Q: One residue stands out on this target: an aspartate in a loop, its negative charge beside a patch of greasy leucines and isoleucines. The target is a sulfurtransferase from a Magnetococcales bacterium, possibly one domain of it. The binder is a nanobody. What are the two chains?
Target sequence: MNAVTAQELKSLINQSGVVLLDVREDEEVQKRPFEGVNLIHIPMQQVPANLKLLEDYKQIVVACVVGGRSAHVCEFLNTQGFDNVSNLIGGITAWEEQ
Starting nanobody: QVQLVESGGGLVQAGGSLRLSCAASGRTFSNYIAGWFRQAPGKERDIVAAIRSDGGRTYYADSVKGRFTISRDNAKNTVYLQMNSLKPEDTAVYYCNALPSPDSNLRASVSWGQGTQVTVSS

Here is the predicted structure of the unmutated complex.
């Protein structure tokens, strides 16, 4: 499973076709939004229904609070044929520290 | 925010046709990848068809290929699903959803509406 640090994401996120996929629940996103970054928010349990809408992205970085749920989503996406997926190490917690 | 409203569902005999509409307000659909989904009772919500923002690439689930056509009219901010040769197995609530195109600088959150019921009788 591929992984990136918050520092690496900062370098990647402005490149064409790269997206941050936030898999937290609605309430979590409302209280602690990712700031200064374009993202797609899909709660973890809704990711399977939306797979075909995600296929055109060149790189998907998956995030949650600290990286646990997003690691599971990365594994799921890998089983579905996505090879362009990376887990954000430390989630939004690490993103906020930089 | 993009607000999506599904319409066009109903009761139809097997072999019949329906046209579903997904109308967007707020932001335009021109920067979104859009899809139609369906959920039968006791089943998970599955994708039926998808269309890119430029209208160039489409996707169809195997179960609907050759019978359903997805299209978009960006001037009307609307995505359509033309459903022909309907079968009882197509009975479900149909939903639309959309995500930003990869080259857009838009934020999006997935939020399902109430959908539109399609019932195909034998």
């Amino acid at each position: 499973m591929n992984a990136v640090t918050a520092q690496e994401l900062k370098s990647l996120i402005n490149q064409s076709g790269v997206v941050l996929l936030d898999v937290r629940e609605d309430e979590e996103v409302q209280k602690r939004p990712f700031e200064g970054v374009n993202l797609i928010h899909i709660p973890m349990q809704q990711v399977p229904a939306n797979l075909k809408l995600l296929e055109d992205y060149k790189q998907i970085v998956v995030a949650c609070v600290v990286g646990g749920r997003s690691a599971h989503v990365c594994e799921f996406l890998n089983t579905q044929g996505f090879d362009n997926v990376s887990n954000l190490i430390g989630g939004i917690t690490a993103w906020e520290e930089q | 925010q993009v607000q999506l409203v599904e319409s066009g569902g109903g009761l139809v005999q097997a072999g019949g046709s329906l046209r579903l509409s997904c109308a967007a307000s707020g932001r335009t659909f021109s920067n979104y990848i859009a899809g139609w989904f369906r959920q039968a009772p006791g089943k998970e919500r599955d994708i039926v068809a998808a269309i890119r923002s430029d209208g160039g690439r489409t996707y169809y689930a195997d179960s609907v290929k050759g019978r359903f056509t997805i299209s978009r009219d960006n001037a009307k901010n609307t995505v359509y699903l033309q459903m022909n040769s309907l079968k009882p197995e197509d009975t479900a609530v149909y939903y639309c959803n959309a995500l930003p195109s990869p080259d857009s600088n838009l934020r999006a959150s997935v939020s399902w509406g109430q959908g539109t019921q399609v019932t195909v009788s034998s």

A: That aspartate is Asp56, and in the starting model two nanobody arginines, Arg52 and Arg57, form salt bridges with it. Nearby, nanobody Leu99 lies against target Ile40, Ile42, Leu53 and Leu54, while the far end of CDR3 pairs backbone to backbone with target Leu39 and His41. Residues are numbered sequentially along each chain shown, so antibody numbering schemes don't apply. Structures and effects alike are computed by a structural model: likely, but not verified by experiment.

Q: Start with Arg57Lys. Arg57 is in CDR2 and forms a salt bridge with target Asp56. If this change were adopted, would it be worth keeping for binding purposes?

A: Not especially; predicted binding barely changes. Lys57 makes no steady contact with the target. Arg52 also reaches Asp56, which may be why losing one of two positive partners costs so little. The parent sequence keeps Arg57.

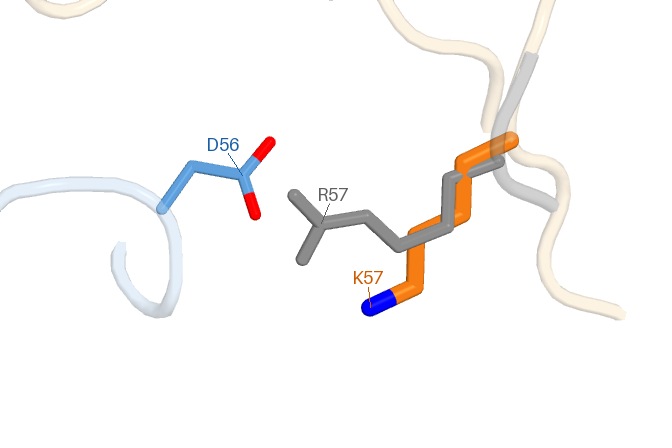
Close-up of Arg57Lys, with the old side chain gray, the new one orange and target Asp56 blue. Each close-up shows one of several predicted models, with close polar atoms joined by dashes; the text counts only contacts that most of the models share.

Q: Next, Asn97Val. Asn97, in CDR3, hydrogen-bonds to target Asn50. What's the effect of the change on predicted binding?

A: Negative, and by a wide margin. The model no longer settles on a trustworthy arrangement, so Val97 has no contacts worth reading. A likely reason is polarity: valine's side chain cannot hydrogen-bond to Asn50. The change is dropped.

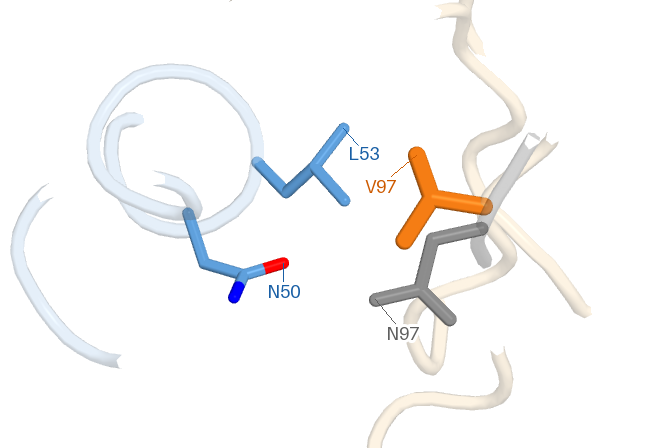
Close-up of Asn97Val laid onto the earlier design's pose, with target Asn50 and Leu53.

Q: Now three together: Ala34Pro/Tyr59Phe/Ser109Asn. Ala34, in CDR1, only grazes target Leu53. Tyr59, in CDR2, lies against target Lys52. Ser109, in CDR3, hydrogen-bonds to target His41 and rests on it. Does the set raise, lower or preserve predicted binding?

A: It lowers it, severely. Again the model offers no reliable placement, so the new contacts are unknown. The trial cannot say which of the three is to blame, and the parent sequence stands.

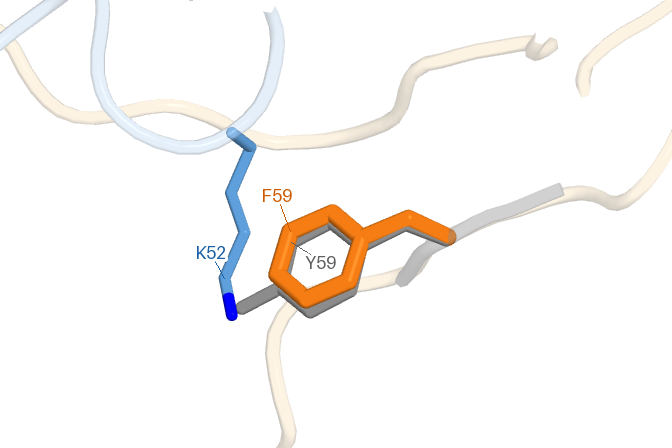
Close-up of Tyr59Phe laid onto the earlier design's pose, with target Lys52.

Q: Consider Ile33Lys. Ile33 sits in CDR1, against target Asp56. True or false: with this change, the binder is predicted to bind the target less well than the parent sequence?

A: False; it is predicted to bind better. The Lys33 side chain hydrogen-bonds to the backbone of target Leu53 and Glu55 and lies along Leu53 and Tyr57. Isoleucine has no polar group to offer there, and a positive charge probably suits the surroundings of Asp56 better than a greasy side chain. Lys33 is carried forward.

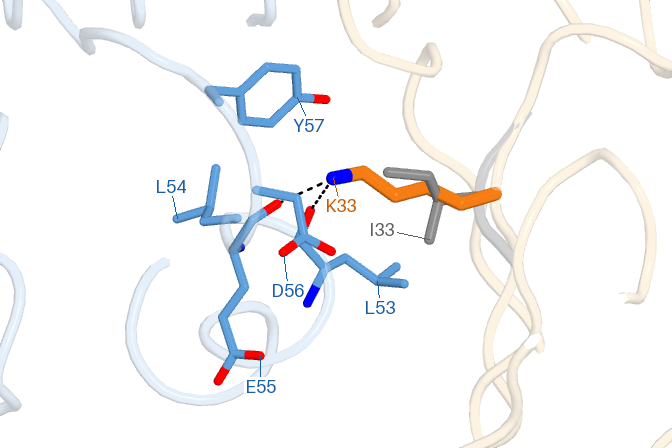
Close-up of Ile33Lys, with target Leu53, Leu54, Glu55, Asp56 and Tyr57.

Q: Then Ala34Ile/Tyr59Trp/Asn105Gly. Ala34 still only grazes Leu53, and Tyr59 still covers Lys52. Asn105, in CDR3, hydrogen-bonds to target Asn38 and rests on it. If these were adopted, would they be worth keeping for binding purposes?

A: Yes, predicted binding improves with them. Ile34 touches Leu53 as lightly as alanine did, Trp59 stays over Lys52, and Gly105 keeps only a slight touch on Asn38. Elsewhere, Lys33 gains a salt bridge with Asp56 and a hydrogen bond to Tyr57, though it gives up the one to the backbone of Glu55. The stronger hold on Asp56 may account for the gain, but the three changes can't be credited separately. All three are carried forward.

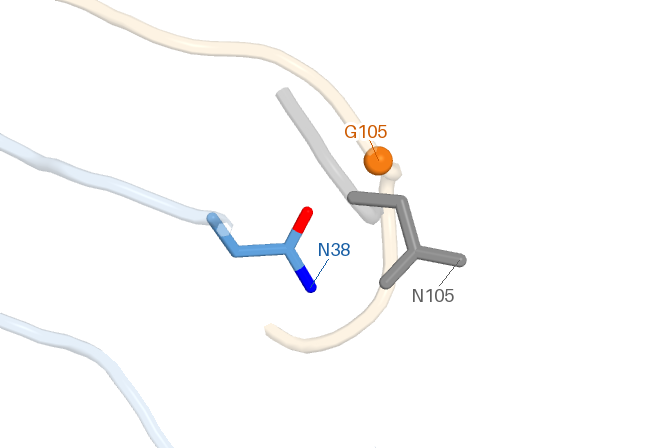
Close-up of Asn105Gly, with target Asn38.

Q: What about Arg107His/Ala108Ser/Ser109Glu, a run in CDR3? The Arg107 side chain hydrogen-bonds to the backbone of target Phe34 and Val37 and lies on Leu39. Ala108 pairs through its backbone with Leu39 and His41. Ser109 hydrogen-bonds to His41. What's the effect on predicted binding?

A: Negative, and strongly so. His107 now rests on Val37 and Asn38 without the hydrogen bonds, Ser108 keeps the backbone pairing with Leu39 but not His41, and Glu109 touches His41 without bonding to it. Further off, Lys33 loses its bond to Tyr57, and Asp103 loses its bond to the backbone of Gly17, while Pro102 gains a backbone pairing with Gly17. The net loss of hydrogen bonds fits the result, though no single change can be blamed. None is kept.

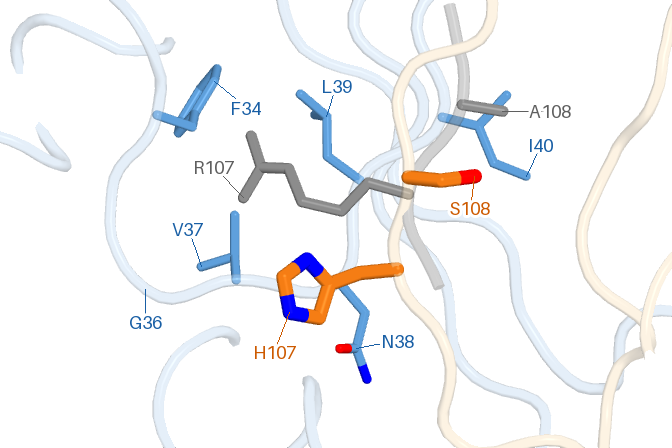
Close-up of Arg107His and Ala108Ser, with target Phe34, Gly36, Val37, Asn38, Leu39 and Ile40.

Q: Take Asn97Tyr/Asp103Ser/Gly105Ala, all in CDR3. Asn97 bonds to Asn50. The Asp103 side chain hydrogen-bonds to target Ser16 and to the backbone of Gly17. Gly105 lightly touches Asn38. Does this raise, lower or preserve predicted binding?

A: It lowers it by a large amount, and the model has no dependable pose to show for it. Tyrosine is far bulkier than asparagine, which may hurt at position 97, but the trial doesn't separate that from the other two changes. The parent sequence is unchanged.

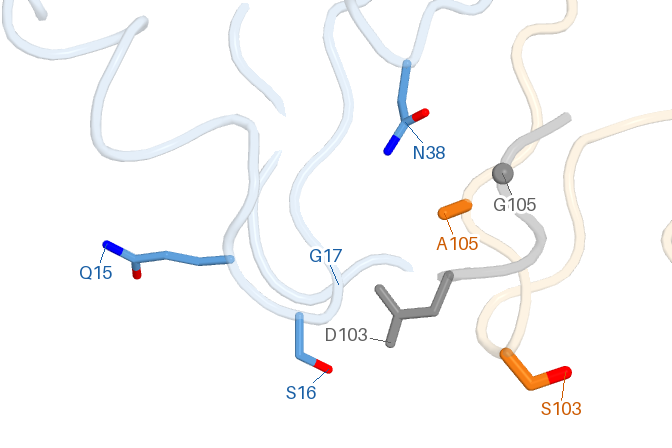
Close-up of Asp103Ser and Gly105Ala laid onto the earlier design's pose, with target Gln15, Ser16, Gly17 and Asn38.

Q: Another CDR3 set: Pro102Gln/Asp103Glu/Leu106Lys. Pro102 rests on target Asp56 and Tyr57, Asp103 bonds to Ser16 and the backbone of Gly17, and Leu106 just reaches Leu39. True or false: with these, the binder is predicted to bind less well than the parent sequence?

A: True, it is predicted to bind much less well. Gln102 shifts to Gly17 and Tyr57, Glu103 keeps the bond to Ser16 but not the one to Gly17, and Lys106 touches Leu39 as faintly as before. Lys33 also loses its salt bridge with Asp56, a plausible part of the cost, although it regains a bond to the backbone of Glu55. The changes came together, so the blame stays shared, and all are dropped.

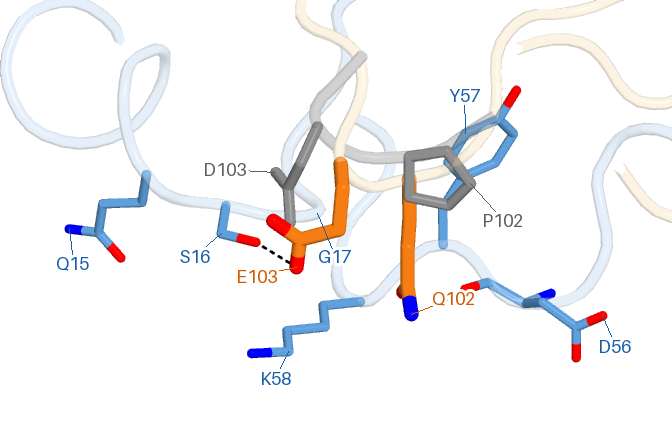
Close-up of Pro102Gln and Asp103Glu, with target Gln15, Ser16, Gly17, Asp56, Tyr57 and Lys58.

Q: Now Val110Tyr alone. Val110, late in CDR3, pairs through its backbone with His41 and lies on target Ile42. If adopted, would the change be worth keeping for binding purposes?

A: No, predicted binding declines sharply with it. No confident placement emerges for Tyr110. Size is the likeliest trouble: tyrosine is much larger than valine and may not fit beside Ile42. Val110 stays.

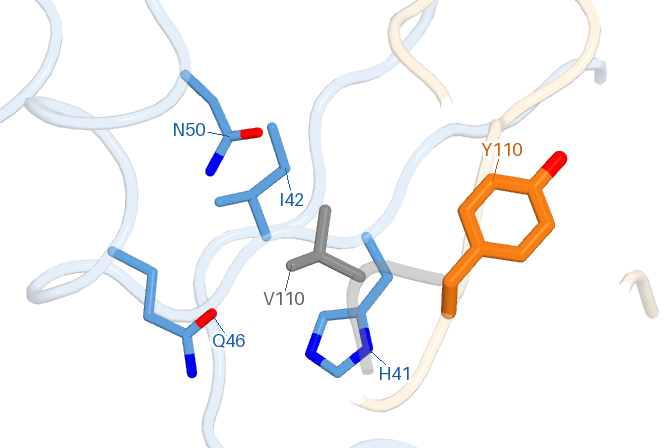
Close-up of Val110Tyr laid onto the earlier design's pose, with target His41, Ile42, Gln46 and Asn50.

Q: Return to CDR1 with Ile34Arg. Ile34 only brushes Leu53. What's the effect on predicted binding?

A: Negative, and heavily. Arg34 brushes Leu53 just as lightly, and the one listed loss is the contact between the nanobody's framework Phe37 and target Ala49. That seems too little to explain so large a drop. A charged side chain may simply be a poor replacement for a greasy one here. Ile34 is retained.

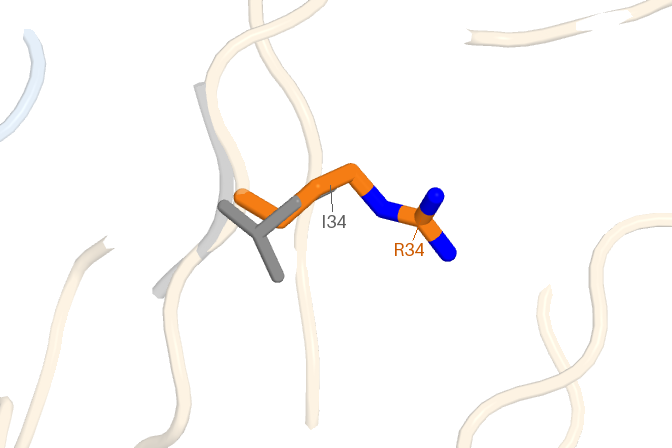
Close-up of Ile34Arg, with no target residue close enough to be drawn.

Q: Next, Ala108Leu, by itself. Ala108 meets the target through its backbone, paired with Leu39 and His41. Does the change raise, lower or preserve predicted binding?

A: It lowers it, by a lot. The modelled complex loses its confident pose, so Leu108's contacts can't be read. The larger side chain may disturb the close backbone pairing. Ala108 remains.

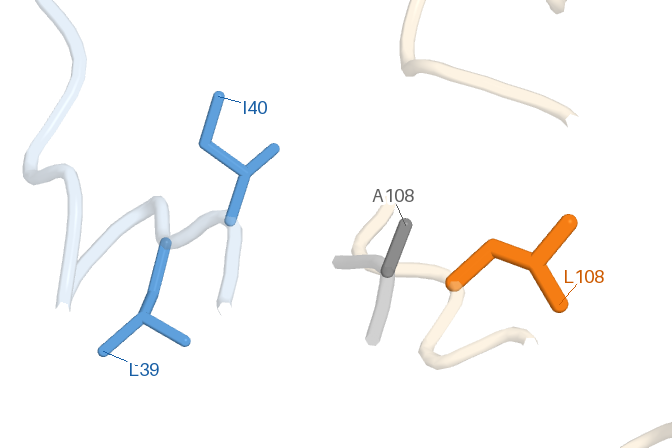
Close-up of Ala108Leu laid onto the earlier design's pose, with target Leu39 and Ile40.

Q: Try Leu99Val/Pro102Ala/Ala108Ser in CDR3. Leu99 lies on Ile40 and Leu53, Pro102 on Asp56 and Tyr57, and Ala108 pairs with Leu39 and His41. True or false: the binder is now predicted to bind less well than the parent sequence?

A: True, and the predicted loss is large. The model commits to no clear pose. Valine and alanine are smaller than the leucine and proline they replace, so lost contact surface is one possible reason, but the three effects can't be told apart. The parent sequence holds.

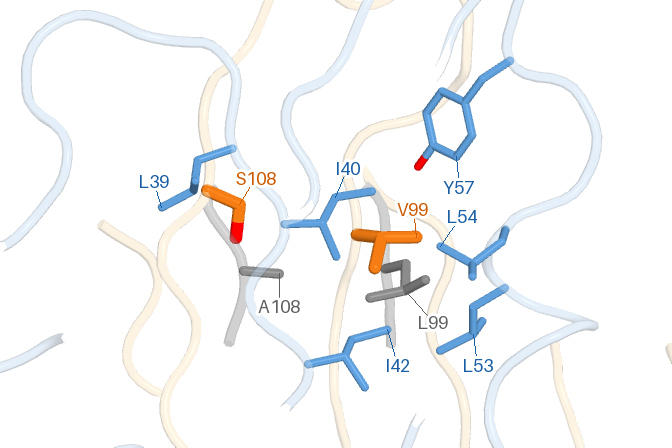
Close-up of Leu99Val and Ala108Ser, with target Leu39, Ile40, Ile42, Leu53, Leu54 and Tyr57.

Q: Arg107Val comes next. The Arg107 side chain bonds to the backbone of Phe34 and Val37 and lies on Leu39. If adopted, would it be worth keeping for binding purposes?

A: Yes, predicted binding improves with it. Val107 rests on Asn38, and the backbone of Gly105 gains a hydrogen bond to Asn38. Since arginine's own hydrogen bonds disappear, the contacts don't fully explain the gain. Val107 is carried forward.

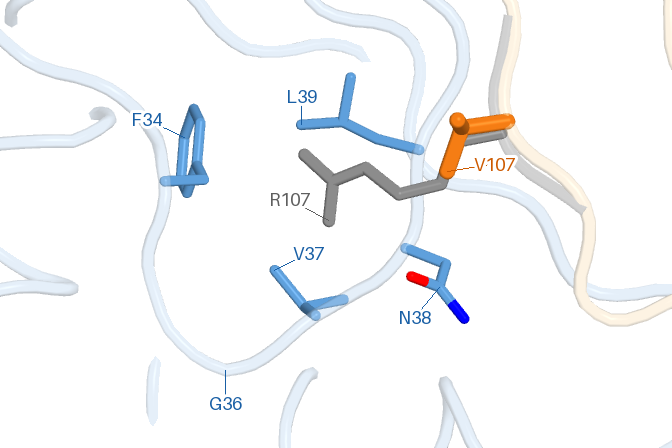
Close-up of Arg107Val, with target Phe34, Gly36, Val37, Asn38 and Leu39.

Q: Now Pro100Met. Pro100, in CDR3, lies on Ile40, and its backbone hydrogen-bonds to Tyr57. What's the effect on predicted binding?

A: Negative, again by a wide margin, with no pose firm enough to show what Met100 touches. Methionine is greasy too, so polarity is an unlikely culprit; its longer side chain may fit poorly. Pro100 stays.

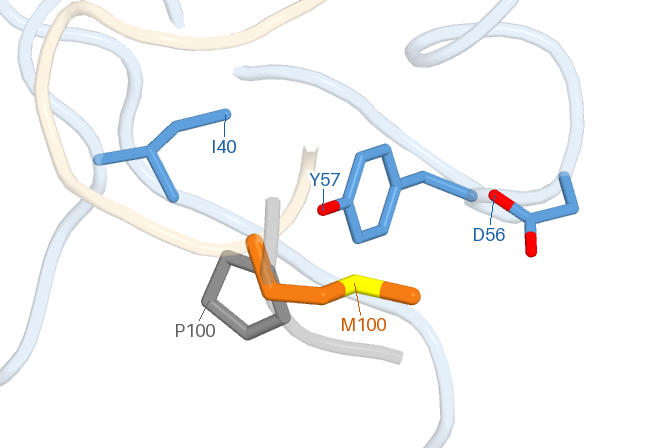
Close-up of Pro100Met laid onto the earlier design's pose, with target Ile40, Asp56 and Tyr57.

Q: Consider Asp103Ser/Leu106Phe/Ser109Tyr. Asp103 bonds to Ser16 and the backbone of Gly17, Leu106 skims Asn38 and Leu39, and Ser109 bonds to His41. Does the set raise, lower or preserve predicted binding?

A: It lowers it greatly, and the new contacts can't be resolved. Two of the replacements are bulky aromatics, which may crowd this stretch, but the trial isolates none of the three. All are dropped.

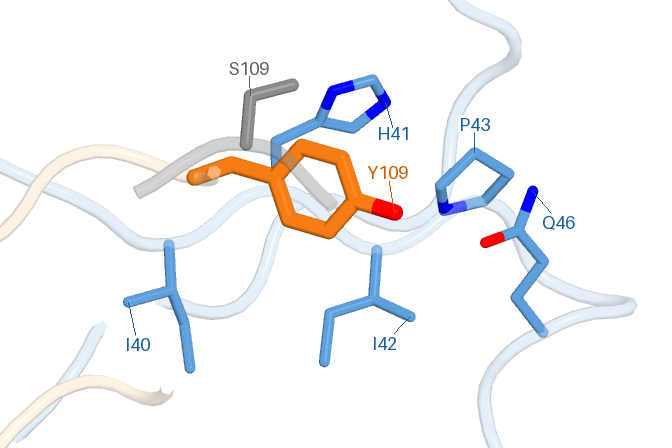
Close-up of Ser109Tyr laid onto the earlier design's pose, with target Ile40, His41, Ile42, Pro43 and Gln46.

Q: And Asp103Leu alone, at the residue that bonds to Ser16 and the backbone of Gly17? True or false: the binder is predicted to bind less well than the parent sequence?

A: True, and far less well. The model finds no convincing pose. Leucine's side chain can't form either hydrogen bond, which is probably the heart of it. Asp103 stays.

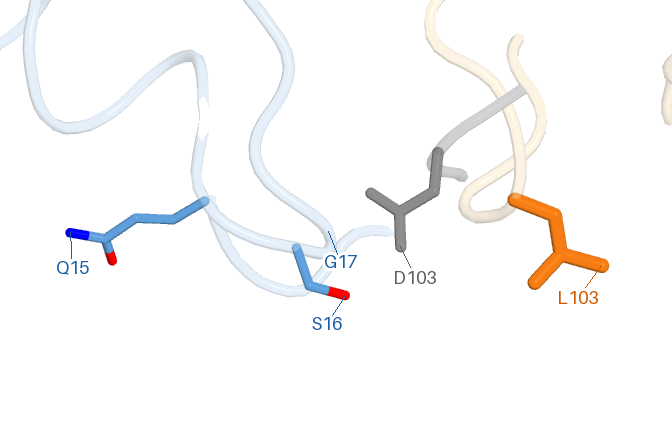
Close-up of Asp103Leu laid onto the earlier design's pose, with target Gln15, Ser16 and Gly17.

Q: Which design is the overall best, then?

A: The parent sequence as it stands after Arg107Val. It carries Ile33Lys, Ala34Ile, Tyr59Trp, Asn105Gly and Arg107Val, and is predicted to bind far better than the starting nanobody.
Final nanobody: QVQLVESGGGLVQAGGSLRLSCAASGRTFSNYKIGWFRQAPGKERDIVAAIRSDGGRTWYADSVKGRFTISRDNAKNTVYLQMNSLKPEDTAVYYCNALPSPDSGLVASVSWGQGTQVTVSS

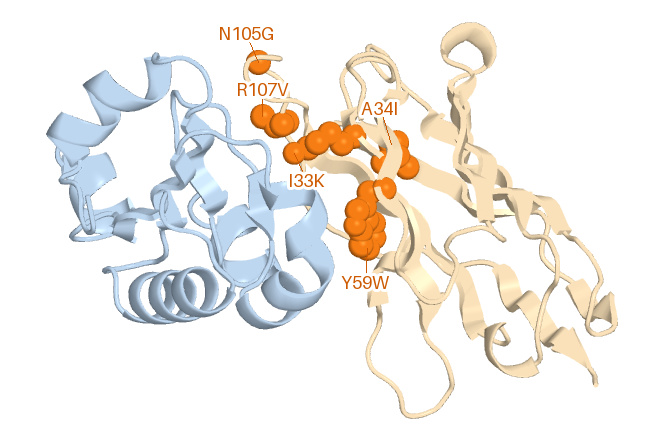
The whole final complex, with the target pale blue, the binder pale orange and the side chains that differ from the start shown as orange spheres.

Q: What does this target want from a binder?

A: The predictions favor a positive side chain facing Asp56. Lysine at position 33 does this well, with Arg52 close by, while position 57 tolerates arginine or lysine. Beside it, position 34 favors a small or greasy residue over a charged one, and tryptophan over Lys52 at position 59 belongs to a set that helped.

In CDR3, the predictions favor keeping Asn97 for Asn50 and Asp103 for Ser16 and Gly17; a greasy replacement alone was costly at each. Pro100 is best left alone, and Leu99 and Pro102 look worth keeping against the greasy patch and Tyr57, though those two were only changed in company. Near Asn38, glycine at 105 came in with a helpful set, and valine at 107 helped by itself.

Where CDR3 pairs with Leu39 and His41, compact residues look best: Ala108 and Val110 each resisted a larger replacement, and every set that altered Ser109 fared badly. The things to avoid are bulk along that pairing stretch, greasy side chains where Asn97 and Asp103 make their hydrogen bonds, and charge at position 34.